Scientist: The target is a DUF1149 family protein from Lactobacillaceae, with this sequence: MQTKKDPISVDAFHFDRVSPDAEPQQNIQVSLVKIDADDEYLQEADLKAGNIYQIVTPFQVMPQGSGFAVSGQISRVVQLLDFFGTPDEIEQKEMMKLSRPLIEYIETLTYQVTAVALNEGIQLQFTAHETPEEA

The starting design is an 86-residue minibinder: MRKEIKRLGKEVLRLHKKYKRGEFTRKDFEEFVRANFEFNRLVQKEYGLDYLEEKYPGFIFTLFGKPEPYIKAIEKLVKEIEEEEQ

The two are predicted to dock like this:
């Protein structure tokens, strides 16, 4: 699938010290919201090439035993060229490709902040699981 | 904590039904993101990541493209909680 992508936005990033005994968390959510144009030139020119979405990725991560938590939100506007369906018609492999750069921002920000705040950069690695049909 | 998991799960289910009917606004999307994010947070705290990685991995990392399997998982968990309350 061909795409046009705006720059990634770091909407929020928080780093907190927490108890190393805290229950671990890895809550990452990737959602798409369709952007409808309200003004005249955006309506016609931009939307004819494909649907435009905002990818919204809130996160809260507290690795087991780490003594820290990171949380916030990453987002990005993308246009899916020649795509006019609904988000549920996007293959999971394409959803993973769209999400990967935003997830990498979480990993990179965490490494950089922990390198400074903890004197030891912590490299997280997140793997998206496909949602099983049977659950 | 299970009562709050149930409440949030039902809210996500309600918002998904609204989406399916074509009645889904930007405000509804924002509510959906918040409710689903908090639902997953509490589920992870209640059940632990090891259990969820095997049984309900979508509750750890939610990737919305094809929502029906995820929605079915929420329905199943809410039903189990309701049965335990009986």
């Amino acid at each position: 699938m061909q795409t046009k992508k705006d720059p990634i936005s770091v909407d929020a990033f928080h780093f907190d010290r927490v108890s190393p005994d805290a229950e671990p968390q890895q809550n990452i959510q990737v959602s798409l919201v369709k952007i409808d144009a309200d003004d005249e030139y955006l309506q016609e020119a931009d939307l004819k090439a494909g649907n435009i979405y905002q990818i919204v990725t809130p996160f809260q991560v507290m690795p087991q035993g780490s003594g820290f938590a990171v949380s916030g939100q990453i987002s990005r506007v993308v246009q899916l060229l020649d795509f006019f369906g609904t988000p549920d018609e996007i293959e999971q492999k394409e959803m993973m490709k769209l999400s990967r750069p935003l997830i990498e921002y979480i990993e990179t920000l965490t490494y950089q902040v922990t390198a400074v705040a903890l004197n030891e950069g912590i490299q997280l690695q997140f793997t998206a699981h496909e949602t099983p049909e049977e659950a | 904590m299970r009562k709050e998991i149930k409440r949030l799960g039902k809210e996500v289910l309600r918002l998904h039904k609204k989406y399916k009917r074509g009645e889904f606004t930007r405000k509804d999307f924002e509510e959906f993101v918040r409710a689903n994010f908090e639902f997953n947070r509490l589920v992870q705290k209640e059940y632990g990541l090891d259990y969820l990685e095997e049984k309900y991995p979508g509750f750890i990392f939610t990737l919305f493209g094809k929502p029906e399997p995820y929605i079915k998982a929420i329905e199943k968990l809410v039903k189990e909680i309701e049965e335990e309350e009986q």

Where does it sit?

Colleague: Mainly along a target strand, from Gln25 to Val33. The binder's second helix lies across this strand and its neighbor, while the binder loop around Phe61 pairs with it through backbone hydrogen bonds. Every structure and outcome here is a computed prediction rather than a laboratory measurement.

Scientist: What happens when the binder takes p.Glu53Tyr/p.Ile60Met?

Colleague: Predicted binding is about the same, so the starting design stays. Binder Tyr53 hydrogen-bonds to target Gln26, where glutamate had no lasting contact. But Met60 only grazes target His129, losing isoleucine's contact with Gln26 and backbone bond to Ile28. The effects may cancel.

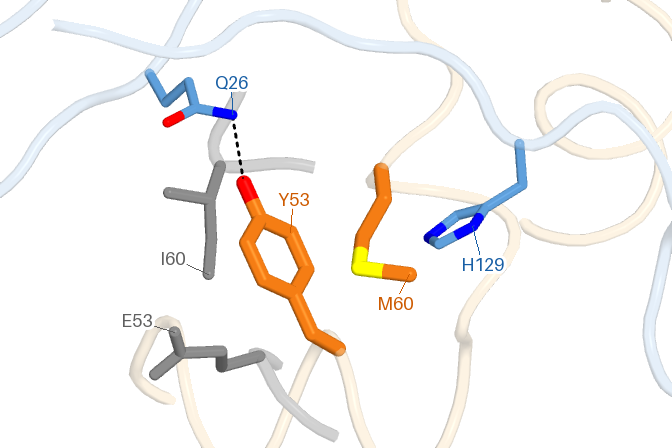
Binder changes p.Glu53Tyr/p.Ile60Met near target Gln26 and His129, with the old binder overlaid on the new pose, old side chains gray, new ones orange and target residues blue. In every panel, a dashed line is a polar contact in that particular model; the text counts only contacts that most of the models share.

Scientist: And p.Glu53Tyr/p.Tyr56Phe?

Colleague: Predicted binding is stronger, and this mutant becomes the best design so far. Binder Tyr53 bonds to target Gln26 and rests against His129, while position 56 has no steady contact before or after. The pose shifts, pairing binder Ile60 with the backbone of target Val30 and giving binder Lys20 a salt bridge to target Asp88. Neither change can take sole credit.

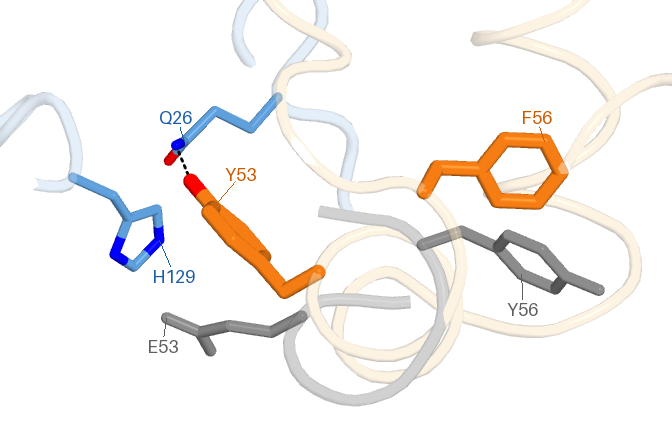
Changes p.Glu53Tyr/p.Tyr56Phe with target Gln26 and His129.

Scientist: Building on that, what about p.Ile60Val/p.Phe61Val in the loop?

Colleague: The modelled interaction gets weaker. Binder Phe61 lay against target Val30, Met95, Met96 and Ser99. In a shifted pose, Val61 meets target Ile28 instead, and Val60 trades the backbone bond for contact with target Phe126. Valine is probably too short to span strand and helix as the ring did.

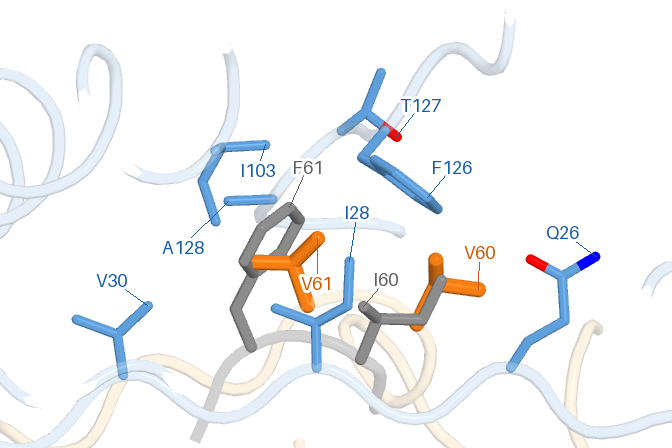
Overlay of p.Ile60Val/p.Phe61Val near target Ile28, Val30 and Phe126.

Scientist: What does p.Val33Thr do in the second helix?

Colleague: It is predicted to impair binding. Threonine keeps valine's contact with target Pro58 and adds a hydrogen bond to Gln29, but binder Asn36 stops packing against that glutamine. The new bond may not repay the cost of burying a hydroxyl.

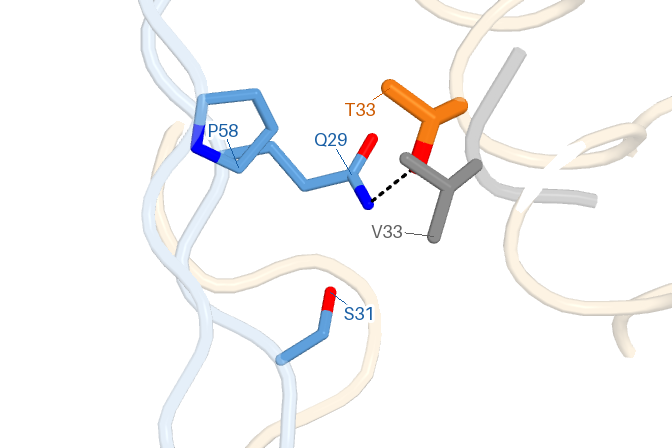
Change p.Val33Thr with target Gln29, Ser31 and Pro58.

Scientist: How does p.Phe61Asp/p.Phe64Ile fare?

Colleague: Predicted binding is much weaker. The pose moves, and binder Asp61 merely brushes the target. Ile64 keeps target Val30 and Met95 but loses Leu32, Ile90 and Leu98. A charge and a smaller side chain probably cover this largely nonpolar patch poorly.

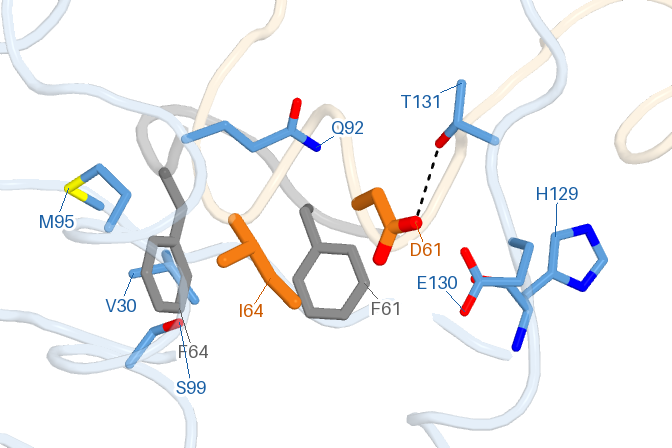
Overlay of p.Phe61Asp/p.Phe64Ile near target Val30, Met95 and His129.

Scientist: And p.Val33Leu/p.Phe64Trp?

Colleague: The modelled interaction gets stronger, and both changes carry forward. Binder Leu33 meets target Val56 instead of Pro58. Trp64 gives up target Ile90 but adds Pro87 and Ser99, and hydrogen-bonds to the Val30 backbone. Tryptophan's broad ring and NH donor plausibly suit a nonpolar patch beside a strand, though leucine may contribute too. The gain comes despite losing binder Lys20's salt bridge.

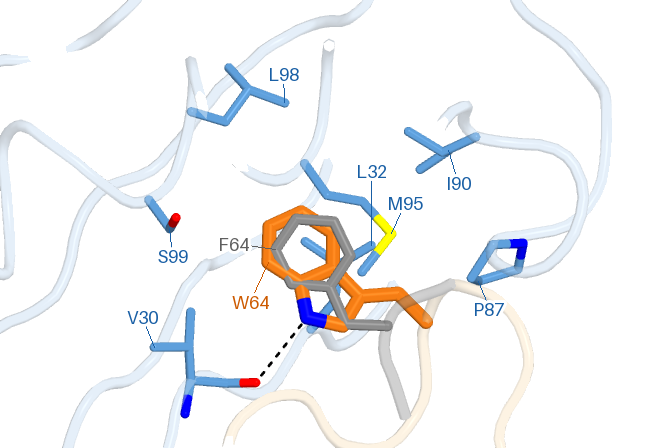
Change p.Phe64Trp with target Val30, Leu32, Pro87, Met95 and Ser99.

Scientist: From there, what about p.Leu33Gly/p.Phe37Met?

Colleague: Predicted binding is far weaker. Binder Gly33 loses target Val56, and glycine may also loosen the helix. Met37 still covers target Asn27, Pro58, Phe59 and Gln60, but loses a hydrogen bond to Gln29. Either change could be responsible.

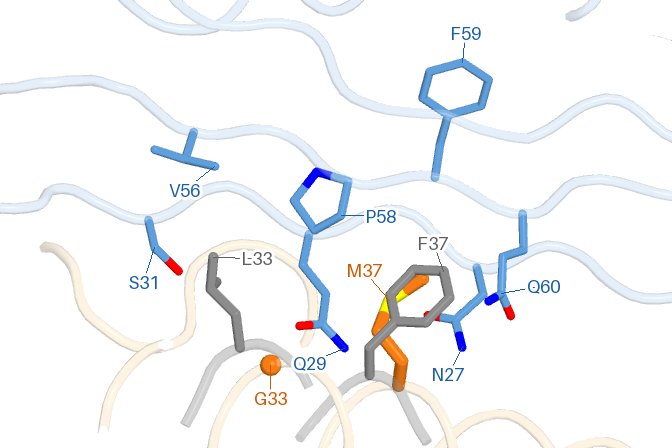
Changes p.Leu33Gly/p.Phe37Met with target Gln29, Val56 and Pro58.

Scientist: What about p.Phe37Met/p.Leu63Glu?

Colleague: This pair is predicted to impair binding greatly. Binder Met37 again loses the bond to target Gln29. Glu63 bonds to target Ser31, where leucine only skimmed Leu32 and Pro87, but neighboring Trp64 loses its bond to target Val30 and its contact with Pro87. The loop may be less well seated.

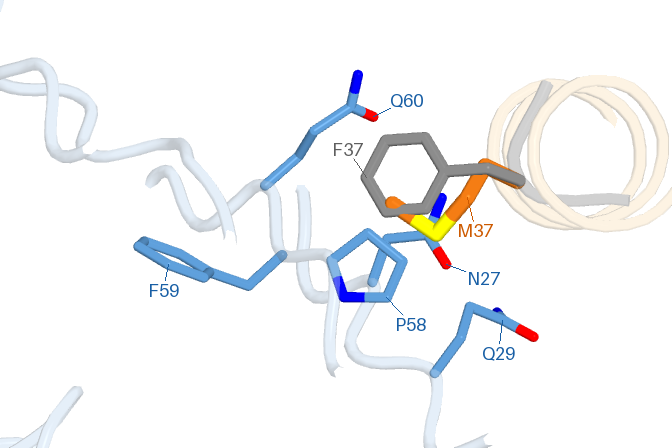
Change p.Phe37Met with target Asn27, Gln29 and Pro58.

Scientist: What comes of p.Asn36Leu/p.Tyr53Ser?

Colleague: The modelled interaction gets much weaker, with no reliable pose from which to read contacts. Leucine's side chain cannot make binder Asn36's hydrogen bond to target Gln29, and serine lacks the ring that lay against target His129. Either loss might matter.

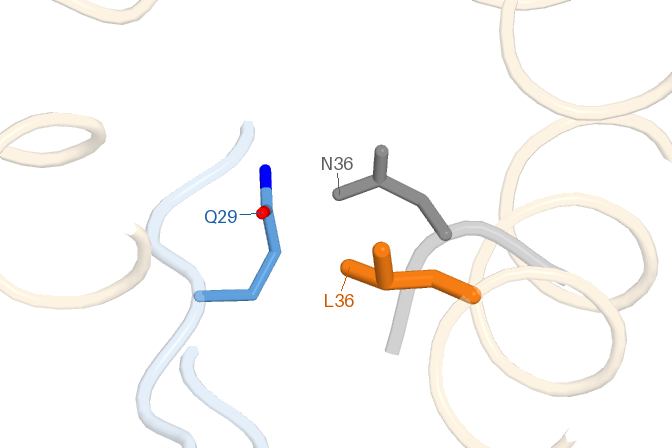
Change p.Asn36Leu with target Gln29.

Scientist: And p.Phe37Glu alone?

Colleague: Predicted binding is far weaker, and the binder's placement is again uncertain. The ring covered target Pro58 and Phe59, a surface that probably offers a carboxylate little in return for shedding its water.

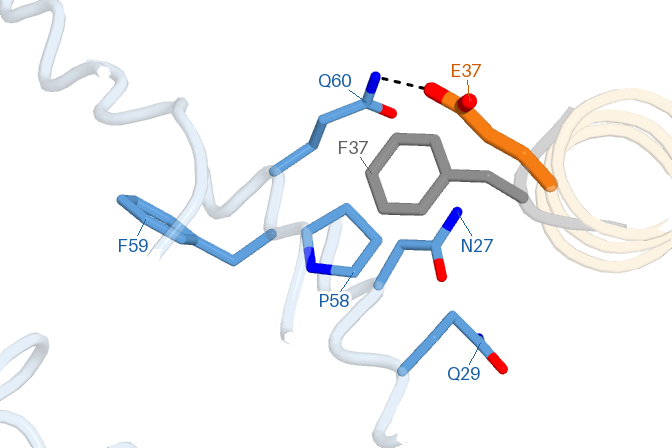
Change p.Phe37Glu with target Pro58, Phe59 and Gln60.

Scientist: How about p.Leu33Val/p.Asn36Ser?

Colleague: It is predicted to impair binding severely. Binder Val33 returns from target Val56 to Pro58, Ser36 loses target Gln29, and the pose shifts. Serine can form hydrogen bonds, but may be too short to reach here.

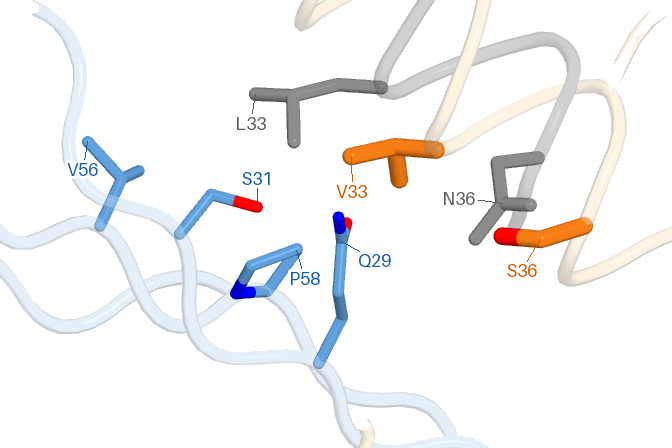
Changes p.Leu33Val/p.Asn36Ser with target Gln29, Val56 and Pro58.

Scientist: What does p.Tyr19Arg/p.Leu63Phe do?

Colleague: Predicted binding is weaker. In the binder's first helix, Arg19 swaps a faint contact with target Pro87 for a salt bridge to Asp88. Phe63, like leucine, hardly meets the target. These contacts don't explain the decline.

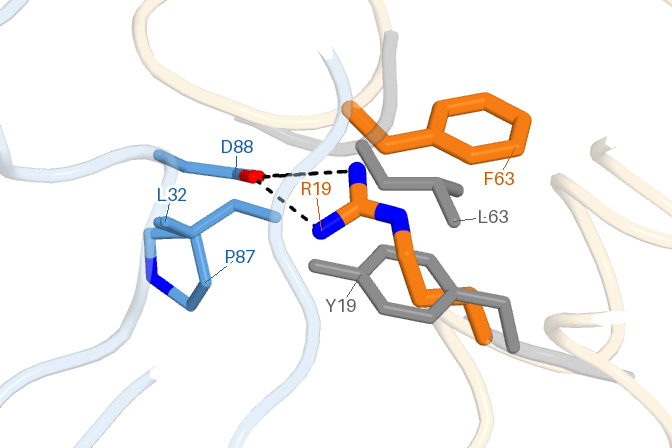
Changes p.Tyr19Arg/p.Leu63Phe with target Leu32, Pro87 and Asp88.

Scientist: And p.Phe29Trp, in the second helix?

Colleague: The modelled interaction gets far weaker. Tryptophan keeps target Ser31, Leu32 and Val33 but loses Val56. The larger ring may fit poorly where phenylalanine bridged the two strands.

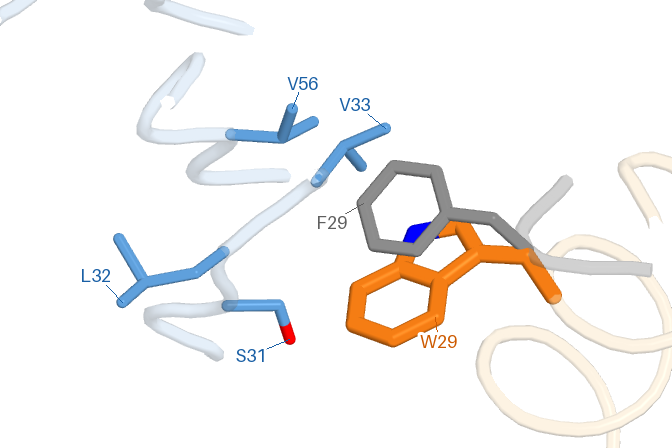
Change p.Phe29Trp with target Ser31, Leu32, Val33 and Val56.

Scientist: What about p.Ile60Met by itself?

Colleague: It is predicted to improve binding and joins the best design so far. Binder Met60 keeps the backbone bond to target Val30 and adds packing against Ile28, Ala128 and His129. Its longer, flexible chain seems to reach where isoleucine cannot. In the earlier double mutant it made little contact, so its value probably depends on the surrounding residues and pose.

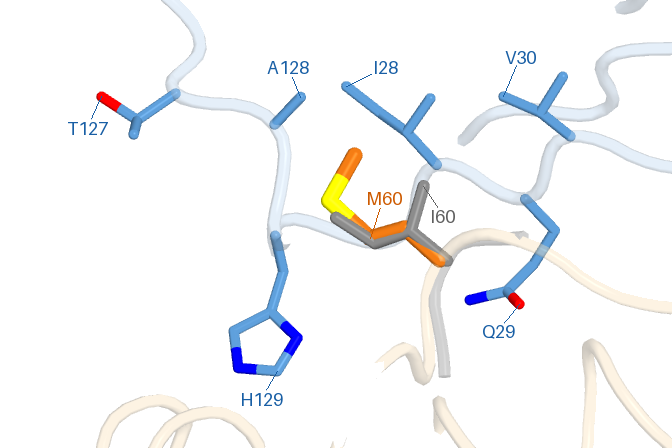
Change p.Ile60Met with target Ile28, Val30, Ala128 and His129.

Scientist: On that design, what does p.Phe56Asp/p.Met60Leu do?

Colleague: Predicted binding is much weaker. Binder Leu60 retains the backbone bond but none of methionine's packing, and Asp56 loses a light touch on target His129. Binder Trp64 also loses its hydrogen bond. Branched leucine may lack the reach, though aspartate could also disturb the loop.

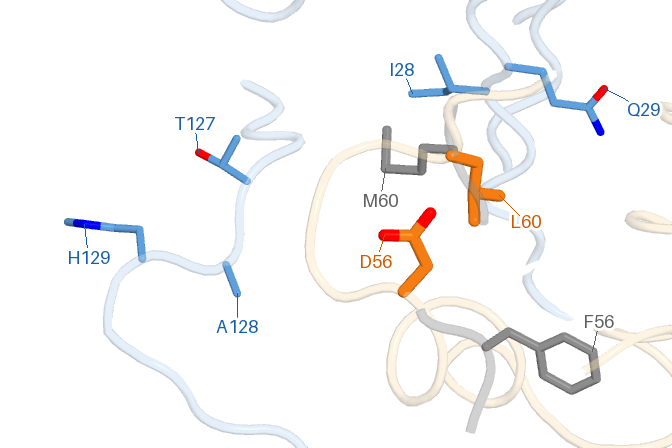
Changes p.Phe56Asp/p.Met60Leu with target Ile28, Ala128 and His129.

Scientist: And p.Phe37Ser?

Colleague: The modelled interaction gets weaker. Binder Ser37 keeps the bond to target Asn27 and adds one to Gln29, but leaves Pro58, Phe59 and Gln60 untouched. A polar bond apparently cannot replace the ring's broad contact.

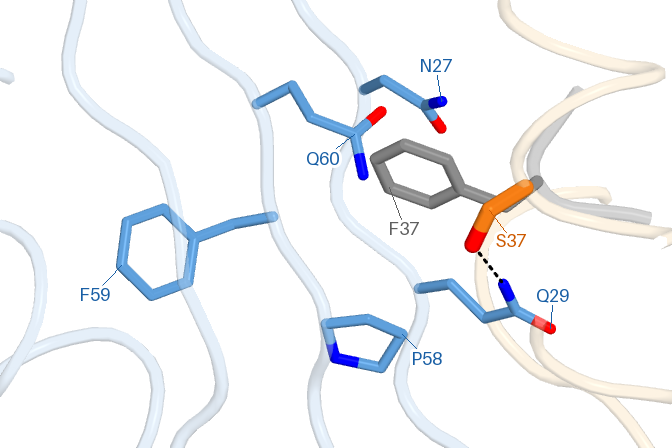
Change p.Phe37Ser with target Asn27, Gln29 and Pro58.

Scientist: How does p.Phe59Ile/p.Phe61Tyr turn out?

Colleague: It is predicted to impair binding sharply. Binder Ile59 loses target His129. Tyr61 hydrogen-bonds to target Ser99 and keeps Val30 and Met95, but loses Met96, Ala128 and His129. The hydroxyl may reposition the ring, although the two changes aren't separated.

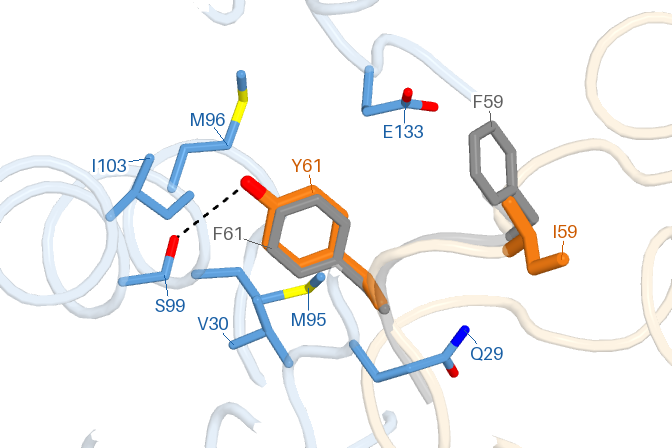
Changes p.Phe59Ile/p.Phe61Tyr with target Val30, Met95 and Ser99.

Scientist: What about p.Phe37Leu/p.Phe61Gln?

Colleague: Predicted binding is far weaker. Binder Leu37 loses target Phe59, and Gln61 retains only target Met95. Removing both aromatic faces probably leaves too little nonpolar contact.

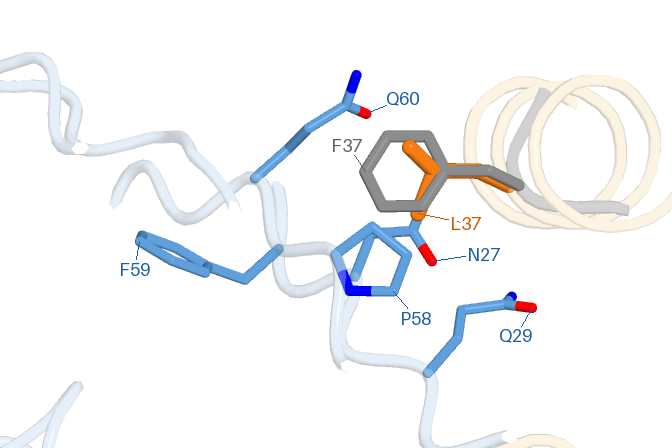
Change p.Phe37Leu with target Pro58, Phe59 and Gln60.

Scientist: And p.Lys20Arg/p.Leu63Tyr?

Colleague: The modelled interaction gets much weaker. Binder Arg20 loses lysine's faint contact with target Asp88, while Tyr63, like leucine, stays at the fringe near target Leu32 and Pro87. Such small differences don't account for so large a drop.

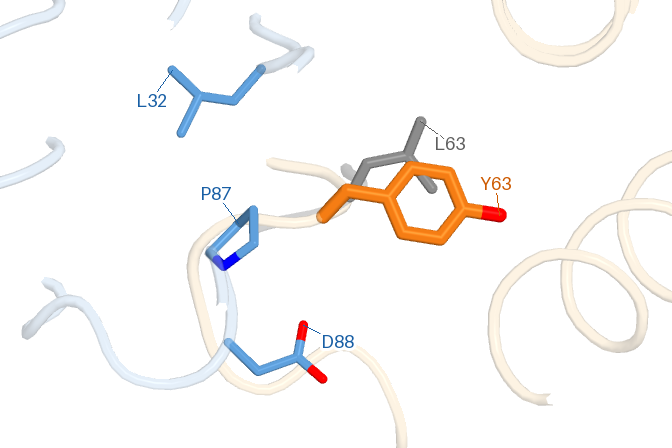
Change p.Leu63Tyr with target Leu32, Pro87 and Asp88.

Scientist: Which design is best overall?

Colleague: The one carrying p.Val33Leu/p.Glu53Tyr/p.Tyr56Phe/p.Ile60Met/p.Phe64Trp. Its predicted binding is far stronger than the starting design's, and its interface is modelled with confidence. Its sequence is: MRKEIKRLGKEVLRLHKKYKRGEFTRKDFEEFLRANFEFNRLVQKEYGLDYLYEKFPGFMFTLWGKPEPYIKAIEKLVKEIEEEEQ

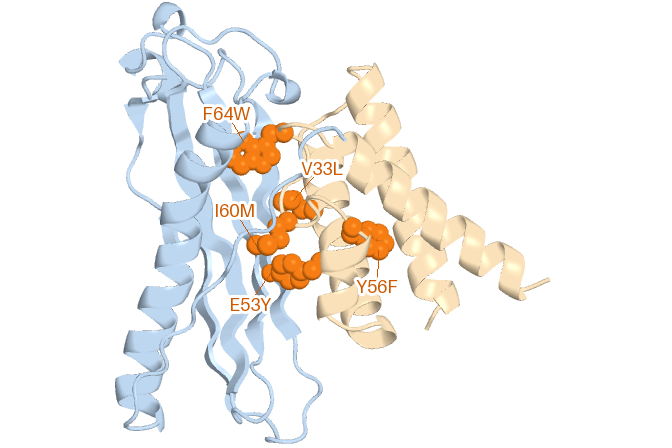
The final complex, with the target pale blue, the binder pale orange and side chains that differ from the start as orange spheres.

Scientist: So what does this target want from a binder?

Colleague: The predictions favor a loop that pairs with the backbone of target Val30 and surrounds it with large nonpolar side chains. Binder Phe61 and Trp64 reach toward the target helix around Met95, while flexible Met60 lies against target Ile28 and Ala128. Aromatic residues at binder positions 53 and 59 meet target His129. On the binder's second helix, the predictions favor Phe29 and Leu33 against target Val56, Phe37 over target Pro58 and Phe59, and Asn36 bonded to target Gln29.

They disfavor polar or charged replacements for binder Phe37, threonine at 33 and tryptophan at 29. Every mutant replacing binder Asn36, Phe61 or Leu63 also has weaker predicted binding, though always alongside another change. Above all, they argue against trading well-fitted nonpolar contact for an extra hydrogen bond.